Designing an antibody Fv against adenosylcobinamide kinase

The target is adenosylcobinamide kinase/adenosylcobinamide-phosphate guanylyltransferase from Bacillales.

Target sequence: MHIFFGGAHNGKREYVKRLLGEKEAEWIEAGGLEKLPHPRRGTVVLAGMESYLSKNHSVEEEAVSDVMRFVDAADRDSLVLIITDIGRGIVPVDAHERWLRDTCGRLNQRLFKKAGRITRIWYGLAEEIR

Starting Fv, numbered sequentially along each chain: VH: QVQLVQSGAEVKKPGASVKVSCKASGYTFTNYDIHWVRQAPGQGLEWMGYIIPQTGLTKYNEKFKGKATMTSDTSASTAYMELSSLRSDDTAVYYCARISEDKPTFAYWGQGTTVTVSS VL: DIVMTQSPSTLSASVGDRVTITCKASQSISKRLAWYQQKPGKAPKLLISDASKLQSGVPSRFSGSGSGTEFTLTISSLQPDDFATYFCQQYNNVPLTFGQGTKLEIK

Predicted structure:
């Protein structure tokens, strides 16, 4: 599993598209979905998990289980996750936004532990940190 | 009024280990990397690596891989660096530094921690 | 690793002088270069980022220029407070690397 991690609007999707080039991949933009599809065999790119969890969950354990089920069903050697860092700045006043920040933080820690590769998209850099 | 306050000077024998602390205040600790930079006596600055407190992810300069271990305690807003198997050439001032908001430049530095390794 | 080479290693100057310190990178770093000032027993202080952008609170007599592989720090009229060691730092690639330093001494 290869994770691309960085702040919002850092060009993560564009970088991954360039890296894959013409390679066949299933692109899943989760933010508009009501549930995650079963991943196809081969290369799968999952992005927008933060918006997906915000829309579809309010209980951390259920949110984490939902994403981990998807991850466990995918071809791990060719799975790509695009993760947006939403923990930056002032802690949100809204309770759901605070829940989302905390839930994504803990989910991301689990995903980082499973990843074979992590690339940080950072200040105009793409840095492999694992 | 961002501040990084490091633990006090240490005198160690060869083969020992040391853990330097860096307590942050005046900003949200989990929002910025903490980097470590060493300066041997009369020498220049040498980047050792960083920790991302939000995730616990670390990156080490290959020179210090296996020598340095970087950790953080987000509940205490504190970063740590442990140096193992100390040698006399590990004698240096060790700084923690926080990056600037939008680039990996070091806008804020701790006061430095002198580690002296002598037999 | 990107090697940063500063010149001169030591520079003697008088108050009121214009001084220039050069930093060369072993490969192009675009404008991803910072300058620091360090006084004895003190932590470094960030002066300039992005080759030419002055940090808040840094006197306007400091300026930076350059792109690619060659960069300069200029102090237009040297003040007593400016006697220090100066370091450049690149942030185009990890590992982040510093120049060896330039010691600016009073003549």
């Amino acid at each position: 599993m290869h994770i691309f991690f960085g702040g919002a609007h850092n060009g993560k999707r564009e970088y991954v598209k360039r890296l894959l080039g013409e390679k066949e991949a299933e692109w899943i933009e989760a933010g508009g979905l009501e549930k995650l599809p079963h991943p196809r065999r081969g290369t799968v790119v999952l992005a927008g998990m933060e918006s997906y969890l915000s829309k579809n969950h309010s209980v951390e354990e259920e949110a984490v289980s939902d994403v981990m089920r998807f991850v466990d069903a995918a071809d791990r050697d060719s799975l790509v996750l695009i993760i947006t860092d939403i923990g930056r700045g002032i802690v949100p006043v809204d309770a759901h936004e605070r829940w989302l920040r905390d839930t994504c933080g803990r989910l991301n820690q689990r995903l980082f532990k499973k990843a074979g590769r992590i690339t940080r998209i950072w200040y105009g850099l793409a840095e492999e940190i694992r | 009024q961002v501040q990084l306050v490091q633990s006090g000077a240490e005198v160690k024998k060869p083969g020992a280990s040391v853990k330097v602390s860096c307590k942050a205040s005046g900003y949200t600790f989990t929002n910025y990397d903490i980097h470590w930079v060493r300066q041997a006596p009369g020498q220049g600055l040498e980047w050792m690596g960083y920790i991302i407190p939000q995730t616990g992810l670390t990156k080490y300069n290959e020179k210090f891989k296996g020598k340095a271990t970087m950790t953080s305690d987000t509940s205490a807003s504190t970063a740590y660096m442990e140096l193992s198997s100390l040698r006399s050439d590990d004698t240096a001032v060790y700084y923690c530094a926080r990056i600037s908001e939008d680039k990996p430049t070091f806008a804020y530095w701790g006061q430095g921690t002198t580690v002296t390794v002598s037999s | 690793d990107i090697v940063m080479t500063q010149s001169p290693s030591t520079l003697s100057a008088s108050v009121g002088d214009r001084v220039t310190i050069t930093c060369k990178a072993s490969q192009s770093i675009s404008k991803r270069l910072a300058w620091y000032q360090q006084k004895p027993g003190k932590a470094p202080k960030l002066l300039i980022s992005d080759a030419s952008k002055l940090q808040s609170g840094v006197p306007s007599r400091f300026s930076g220029s350059g792109s690619g592989t060659e960069f300069t720090l200029t102090i237009s009229s040297l003040q007593p407070d400016d006697f220090a060691t100066y370091f450049c730092q690149q942030y185009n690639n990890v590992p982040l690397t510093f120049g060896q330093g330039t010691k600016l001494e009073i003549k």

Every structure and outcome here is a computed prediction, and none rests on a binding measurement.

1. With heavy-chain isoleucine 52 changed to glutamate, the binder is expected to bind far less tightly than the starting design, our first incumbent. Ile52, in CDR-H2, rests against target Arg120. A glutamate might seem a natural partner for arginine, but the variant cannot be placed reliably on the target. One inference is that this site needs nonpolar packing and cannot repay the cost of stripping water from a charge. The incumbent stays.

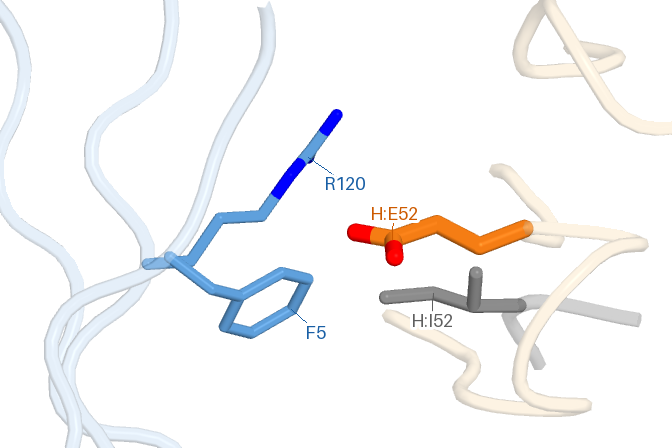
Heavy-chain isoleucine 52 to glutamate, with the old side chain in gray, the new one in orange, and target Phe5 and Arg120 in blue. In every panel, a dashed line is a polar contact in that particular model; the description keeps to bonds found in a majority of the models.

2. Heavy-chain leucine 57 to phenylalanine, with light-chain valine 94 to tryptophan, is predicted to render the binder far less potent at binding than the incumbent. Leu57, in CDR-H2, sits against the hydrophobic target residues Phe112, Ile118 and Ile129, while Val94, in CDR-L3, meets target Glu127. Both replacements are bulkier, and no dependable complex emerges. Crowding is plausible, though we cannot say at which site. Neither substitution is kept.

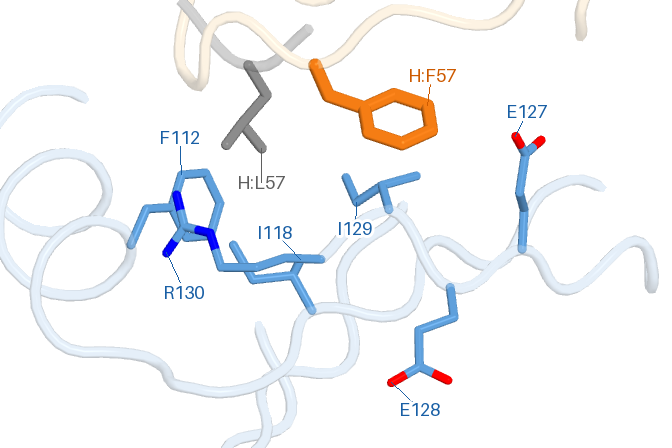
Heavy-chain leucine 57 to phenylalanine, shown with target Phe112, Ile118 and Glu127 through Arg130.

3. Under heavy-chain aspartate 33 to glutamate, the modelled interface becomes far weaker. Asp33, in CDR-H1, forms a salt bridge with target Arg120. Glutamate keeps the charge and adds only a methylene group, yet the binding mode becomes uncertain. This suggests that the reach of the carboxylate matters as well as its charge, so even a conservative substitution can be costly. Asp33 is retained.

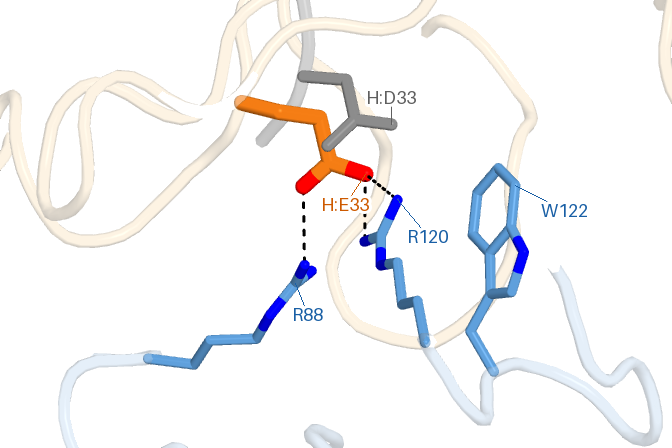
Heavy-chain aspartate 33 to glutamate, shown with target Arg88, Arg120 and Trp122.

4. The heavy-chain substitutions histidine 35 to tyrosine and glutamate 101 to tryptophan greatly reduce predicted affinity. In the incumbent, His35 of CDR-H1 only grazes target Trp122, and Glu101 of CDR-H3 is similarly marginal against target Arg88. Larger aromatic groups could in principle fill such gaps, but the variant has no trustworthy bound structure. The old contacts do not explain the loss, and the pair is discarded.

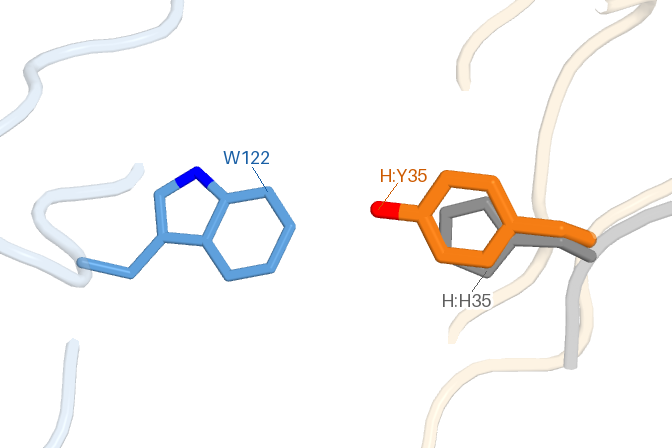
Heavy-chain histidine 35 to tyrosine, shown with target Trp122.

5. Heavy-chain threonine 55 to phenylalanine likely favors complex formation, by a large predicted margin. Thr55, in CDR-H2, touches target Phe5 and Phe112. The phenyl ring keeps Phe112 and extends along the target helix over Gly105, Asn108 and Gln109. Glycine has no side chain, so it probably leaves a hollow that a flat ring covers better than threonine can.
Neighboring heavy-chain residues also adjust. Leu57 takes over the contact with target Phe5, Asp33 gains a salt bridge to target Arg88, and Asn31 trades packing against that arginine for a backbone hydrogen bond to it. Because the substitution is made alone, it earns the credit, and the Phe55 design becomes the incumbent.

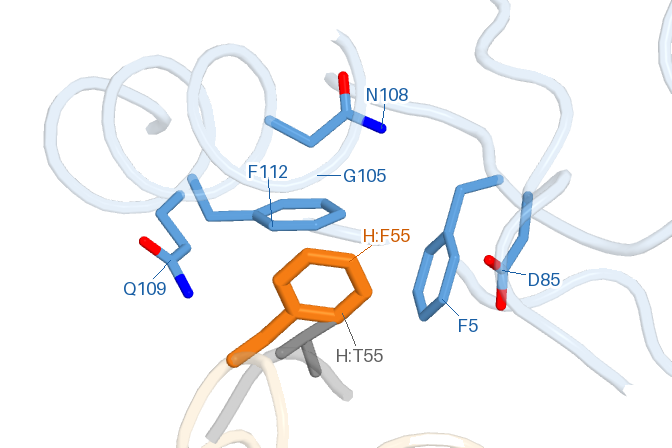
Heavy-chain threonine 55 to phenylalanine, shown with target Phe5, Gly105, Asn108, Gln109 and Phe112.

6. Heavy-chain aspartate 33 to glutamate with heavy-chain proline 104 to leucine: a far worse binder, by prediction. Asp33 now bridges target Arg88 and Arg120, and Pro104, in CDR-H3, lies against target Trp122 and Tyr123. The new complex is too uncertain for its contacts to be read. Round 3 suggests that Glu33 could account for the loss by itself, so we learn little about leucine. The incumbent stands.

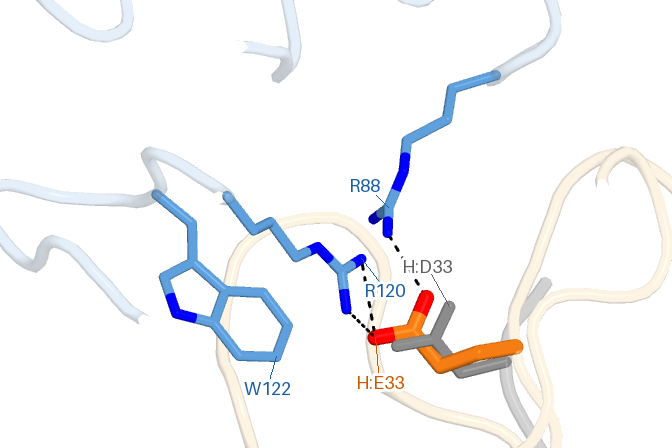
Heavy-chain aspartate 33 to glutamate, with target Arg88, Arg120 and Trp122 drawn.

7. With heavy-chain asparagine 31 changed to aspartate and phenylalanine 55 to threonine, the binder is expected to bind far less tightly. Asn31, in CDR-H1, hydrogen bonds with target Arg88, Gly89 and Arg101. Asp31 looks comfortable there, packing against target Gly87 and Arg88 and forming a salt bridge with Arg101. Thr55, however, keeps only Phe112 of the target helix, and heavy-chain Lys103 loses target Tyr123. Given round 5, removal of the ring is the likelier cause. Both substitutions are dropped.

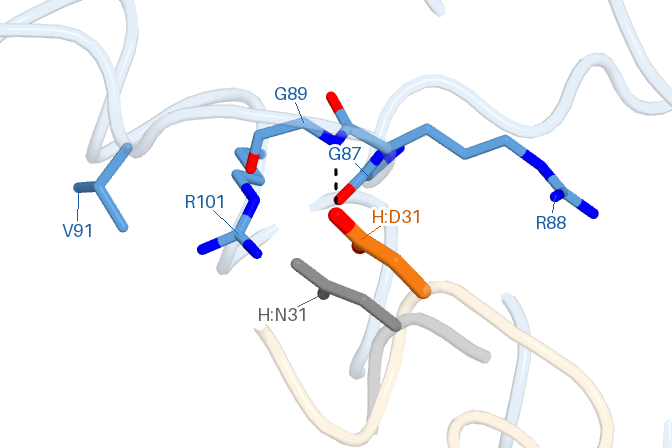
Heavy-chain asparagine 31 to aspartate, shown with target Gly87, Arg88, Gly89, Val91 and Arg101.

8. Heavy-chain aspartate 33 to tryptophan and tyrosine 50 to tryptophan may together render the binder far less potent at binding, according to the prediction. Tyr50, in CDR-H2, hydrogen bonds to target Arg120 and Glu127 and packs against both and Trp122. The pair removes its hydroxyl along with the charge that Asp33 offers the target arginines. No credible placement results, plausibly because bulky indoles cannot stand in for this polar network. The incumbent is unchanged.

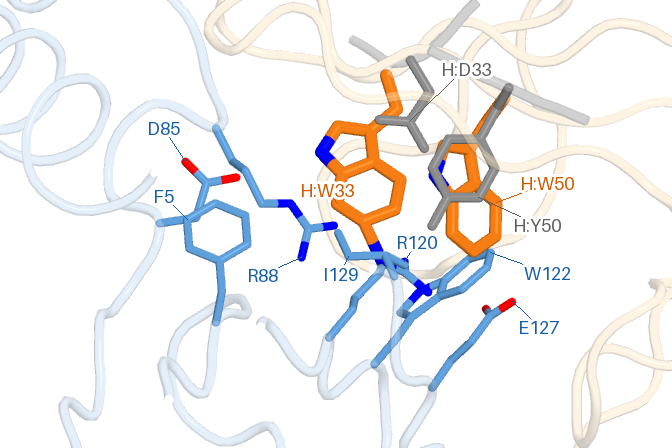
Heavy-chain aspartate 33 and tyrosine 50, each to tryptophan, shown with target Arg88, Arg120, Trp122 and Glu127.

9. Under heavy-chain tyrosine 50 to phenylalanine and proline 104 to alanine, the computed interface becomes far weaker. Phe50 packs against target Trp122 and Ile129 but cannot hydrogen bond to Arg120 or Glu127. Ala104 keeps target Trp122 and loses Tyr123. Elsewhere in the heavy chain, Asp33 loses its bridge to target Arg88 and Lys103 leaves target Tyr123, although Asn31 and Ile99 gain some packing. The missing hydroxyl and the smaller CDR-H3 surface may both contribute, and neither substitution is carried forward.

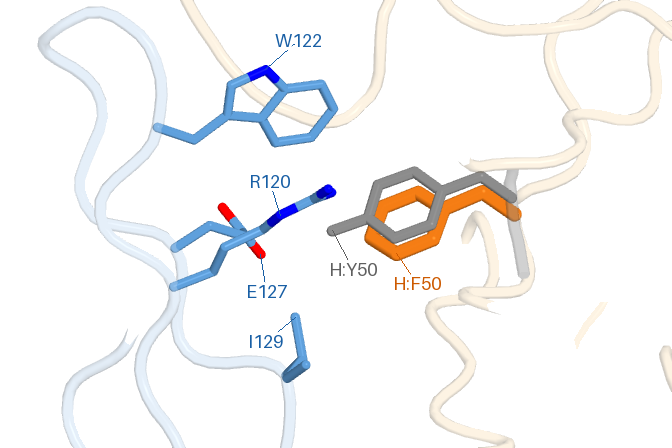
Heavy-chain tyrosine 50 to phenylalanine, shown with target Arg120, Trp122, Glu127 and Ile129.

10. The heavy-chain substitutions glutamine 54 to glutamate and phenylalanine 55 to threonine sharply reduce predicted affinity. In the incumbent, these CDR-H2 neighbors hold the target helix, Gln54 by a backbone hydrogen bond to Gln109 and Phe55 by its ring. The variant settles into no convincing binding mode. Losing the ring is again a reasonable explanation, which leaves the effect of Glu54 unknown. We keep the incumbent.

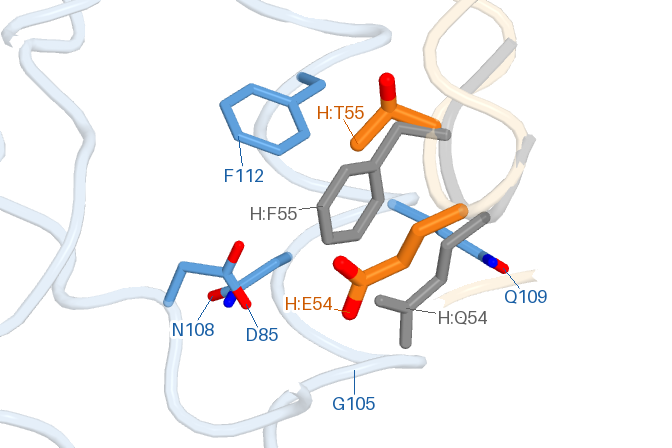
Heavy-chain glutamine 54 to glutamate and phenylalanine 55 to threonine, shown with target Asp85, Gly105, Asn108, Gln109 and Phe112.

11. Heavy-chain asparagine 31 to serine, with heavy-chain aspartate 102 to proline, is predicted to favor complex formation. Like asparagine, Ser31 hydrogen bonds to target Arg101. It also bonds to the backbone of target Gly87, packs against Arg88 and pairs backbone to backbone with Gly89. In CDR-H3, Pro102 rests on target Tyr123, which Asp102 hardly reaches. Heavy-chain Thr28, Tyr32 and Glu101 gain packing against target Val91, Gly89 and Arg88, respectively.
The smaller serine may let CDR-H1 settle closer to the target loop, while proline offers the tyrosine a nonpolar surface. We cannot divide the credit, and both substitutions join Phe55 in the new incumbent.

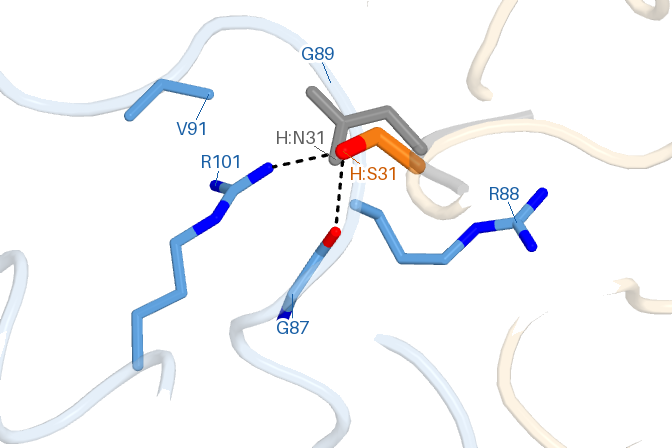
Heavy-chain asparagine 31 to serine, shown with target Gly87, Arg88, Gly89, Val91 and Arg101.

12. Heavy-chain threonine 30 to tyrosine with heavy-chain proline 102 to isoleucine: a worse binder, as modelled. Position 30, in CDR-H1, stays peripheral, with threonine brushing target Gly87 and tyrosine brushing target Arg101 and Asp102. Ile102 still meets target Tyr123. The losses lie elsewhere in the heavy chain: Ser31 gives up its backbone bond with target Gly89, and His35 and Glu101 stop packing against target Trp122 and Arg88, respectively. Either substitution might have shifted the loops, and both are set aside.

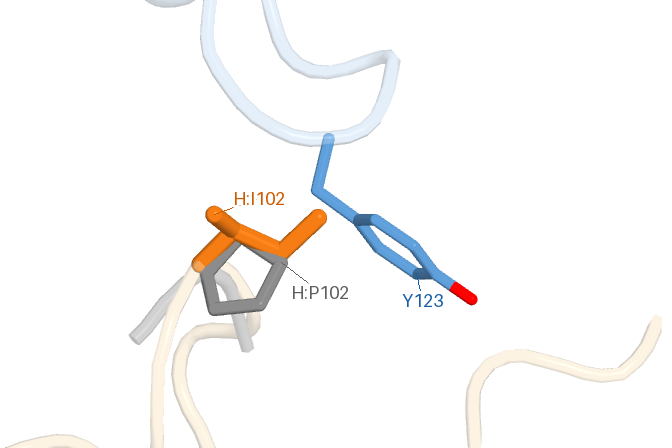
Heavy-chain proline 102 to isoleucine, shown with target Tyr123.

13. With heavy-chain tyrosine 50 changed to lysine and isoleucine 52 to glutamate, the binder is expected to bind far less tightly. Charges replace both the ring that spans target Arg120, Trp122 and Glu127 and the aliphatic group now against target Phe5 and Arg120. The bound arrangement is unresolved. Glu52 alone is damaging in round 1, so the share due to lysine is unclear. The incumbent holds.

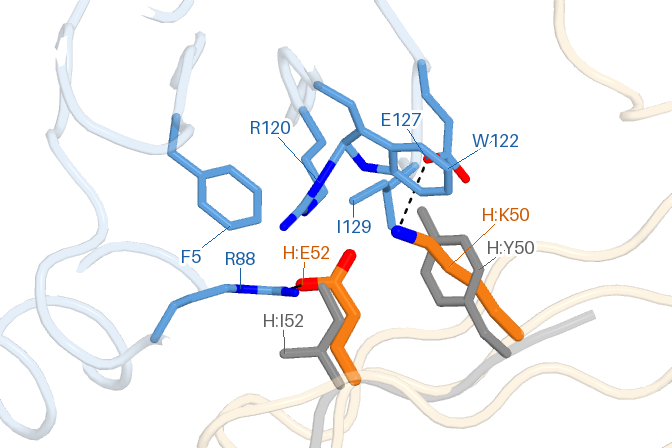
Heavy-chain tyrosine 50 to lysine and isoleucine 52 to glutamate, shown with target Phe5, Arg120, Trp122 and Glu127.

14. Heavy-chain tyrosine 50 to threonine, with heavy-chain isoleucine 52 to tryptophan, is predicted to leave the binder far less potent at binding than the incumbent. Thr50 makes no lasting contact with the target, so the hydrogen bonds and packing of tyrosine disappear. Trp52 keeps target Arg120 but loses Phe5, and heavy-chain Phe55 slips off target Gly105. Threonine is probably too short, and tryptophan may displace the loop. Neither is adopted.

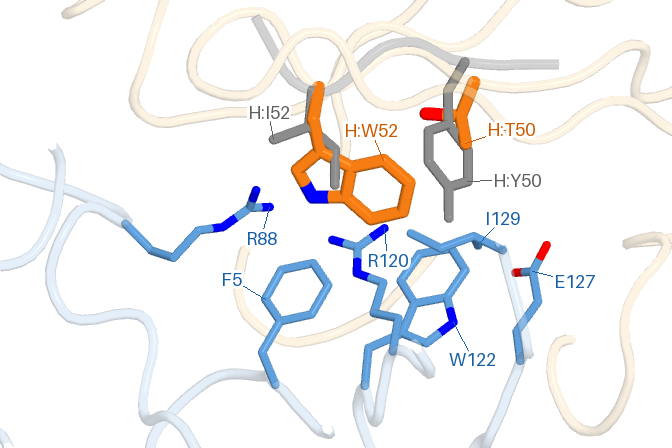
Heavy-chain tyrosine 50 to threonine and isoleucine 52 to tryptophan, shown with target Phe5, Arg120, Trp122 and Glu127.

The best design is therefore the incumbent from round 11, carrying heavy-chain asparagine 31 to serine, threonine 55 to phenylalanine and aspartate 102 to proline. It is predicted to bind far better than the start, and its interface is modelled with confidence.

Final sequence: VH: QVQLVQSGAEVKKPGASVKVSCKASGYTFTSYDIHWVRQAPGQGLEWMGYIIPQFGLTKYNEKFKGKATMTSDTSASTAYMELSSLRSDDTAVYYCARISEPKPTFAYWGQGTTVTVSS VL: DIVMTQSPSTLSASVGDRVTITCKASQSISKRLAWYQQKPGKAPKLLISDASKLQSGVPSRFSGSGSGTEFTLTISSLQPDDFATYFCQQYNNVPLTFGQGTKLEIK

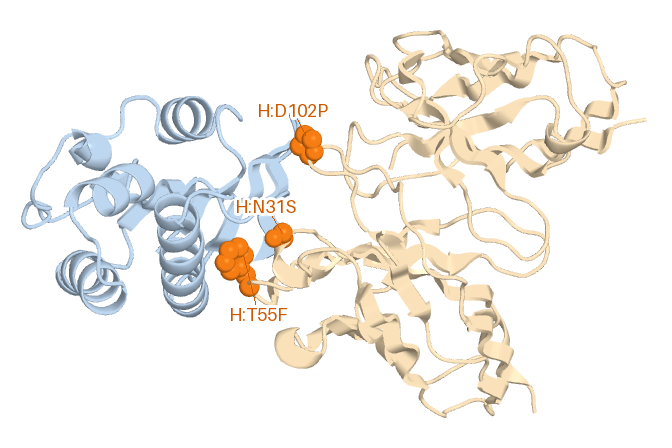
The final complex, with the target in pale blue, the binder in pale orange and the side chains that differ from the start as orange spheres.

What does this target want from a binder? The predictions most clearly favor phenylalanine at heavy-chain position 55, covering the target helix from Gly105 to Phe112. Around target Arg88, Arg120 and Glu127, they favor the short carboxylate of heavy-chain Asp33 and the ring and hydroxyl of heavy-chain Tyr50, with aliphatic side chains nearby at heavy-chain positions 52 and 57. They also favor, as a pair, a small polar residue at heavy-chain 31, against the target's Gly87 to Gly89 loop, and proline at heavy-chain 102. That proline helps surround target Tyr123, alongside heavy-chain Lys103 and Pro104 and light-chain Arg32, Asp50 and Tyr91.

In the heavy chain, the predictions argue against lengthening Asp33, placing a negative charge at 52 or returning to threonine at 55. They also discourage replacing heavy-chain Tyr50 or Pro104, or putting larger aromatics at heavy-chain 35, 57 and 101 or light-chain 94, although that evidence comes only from paired substitutions.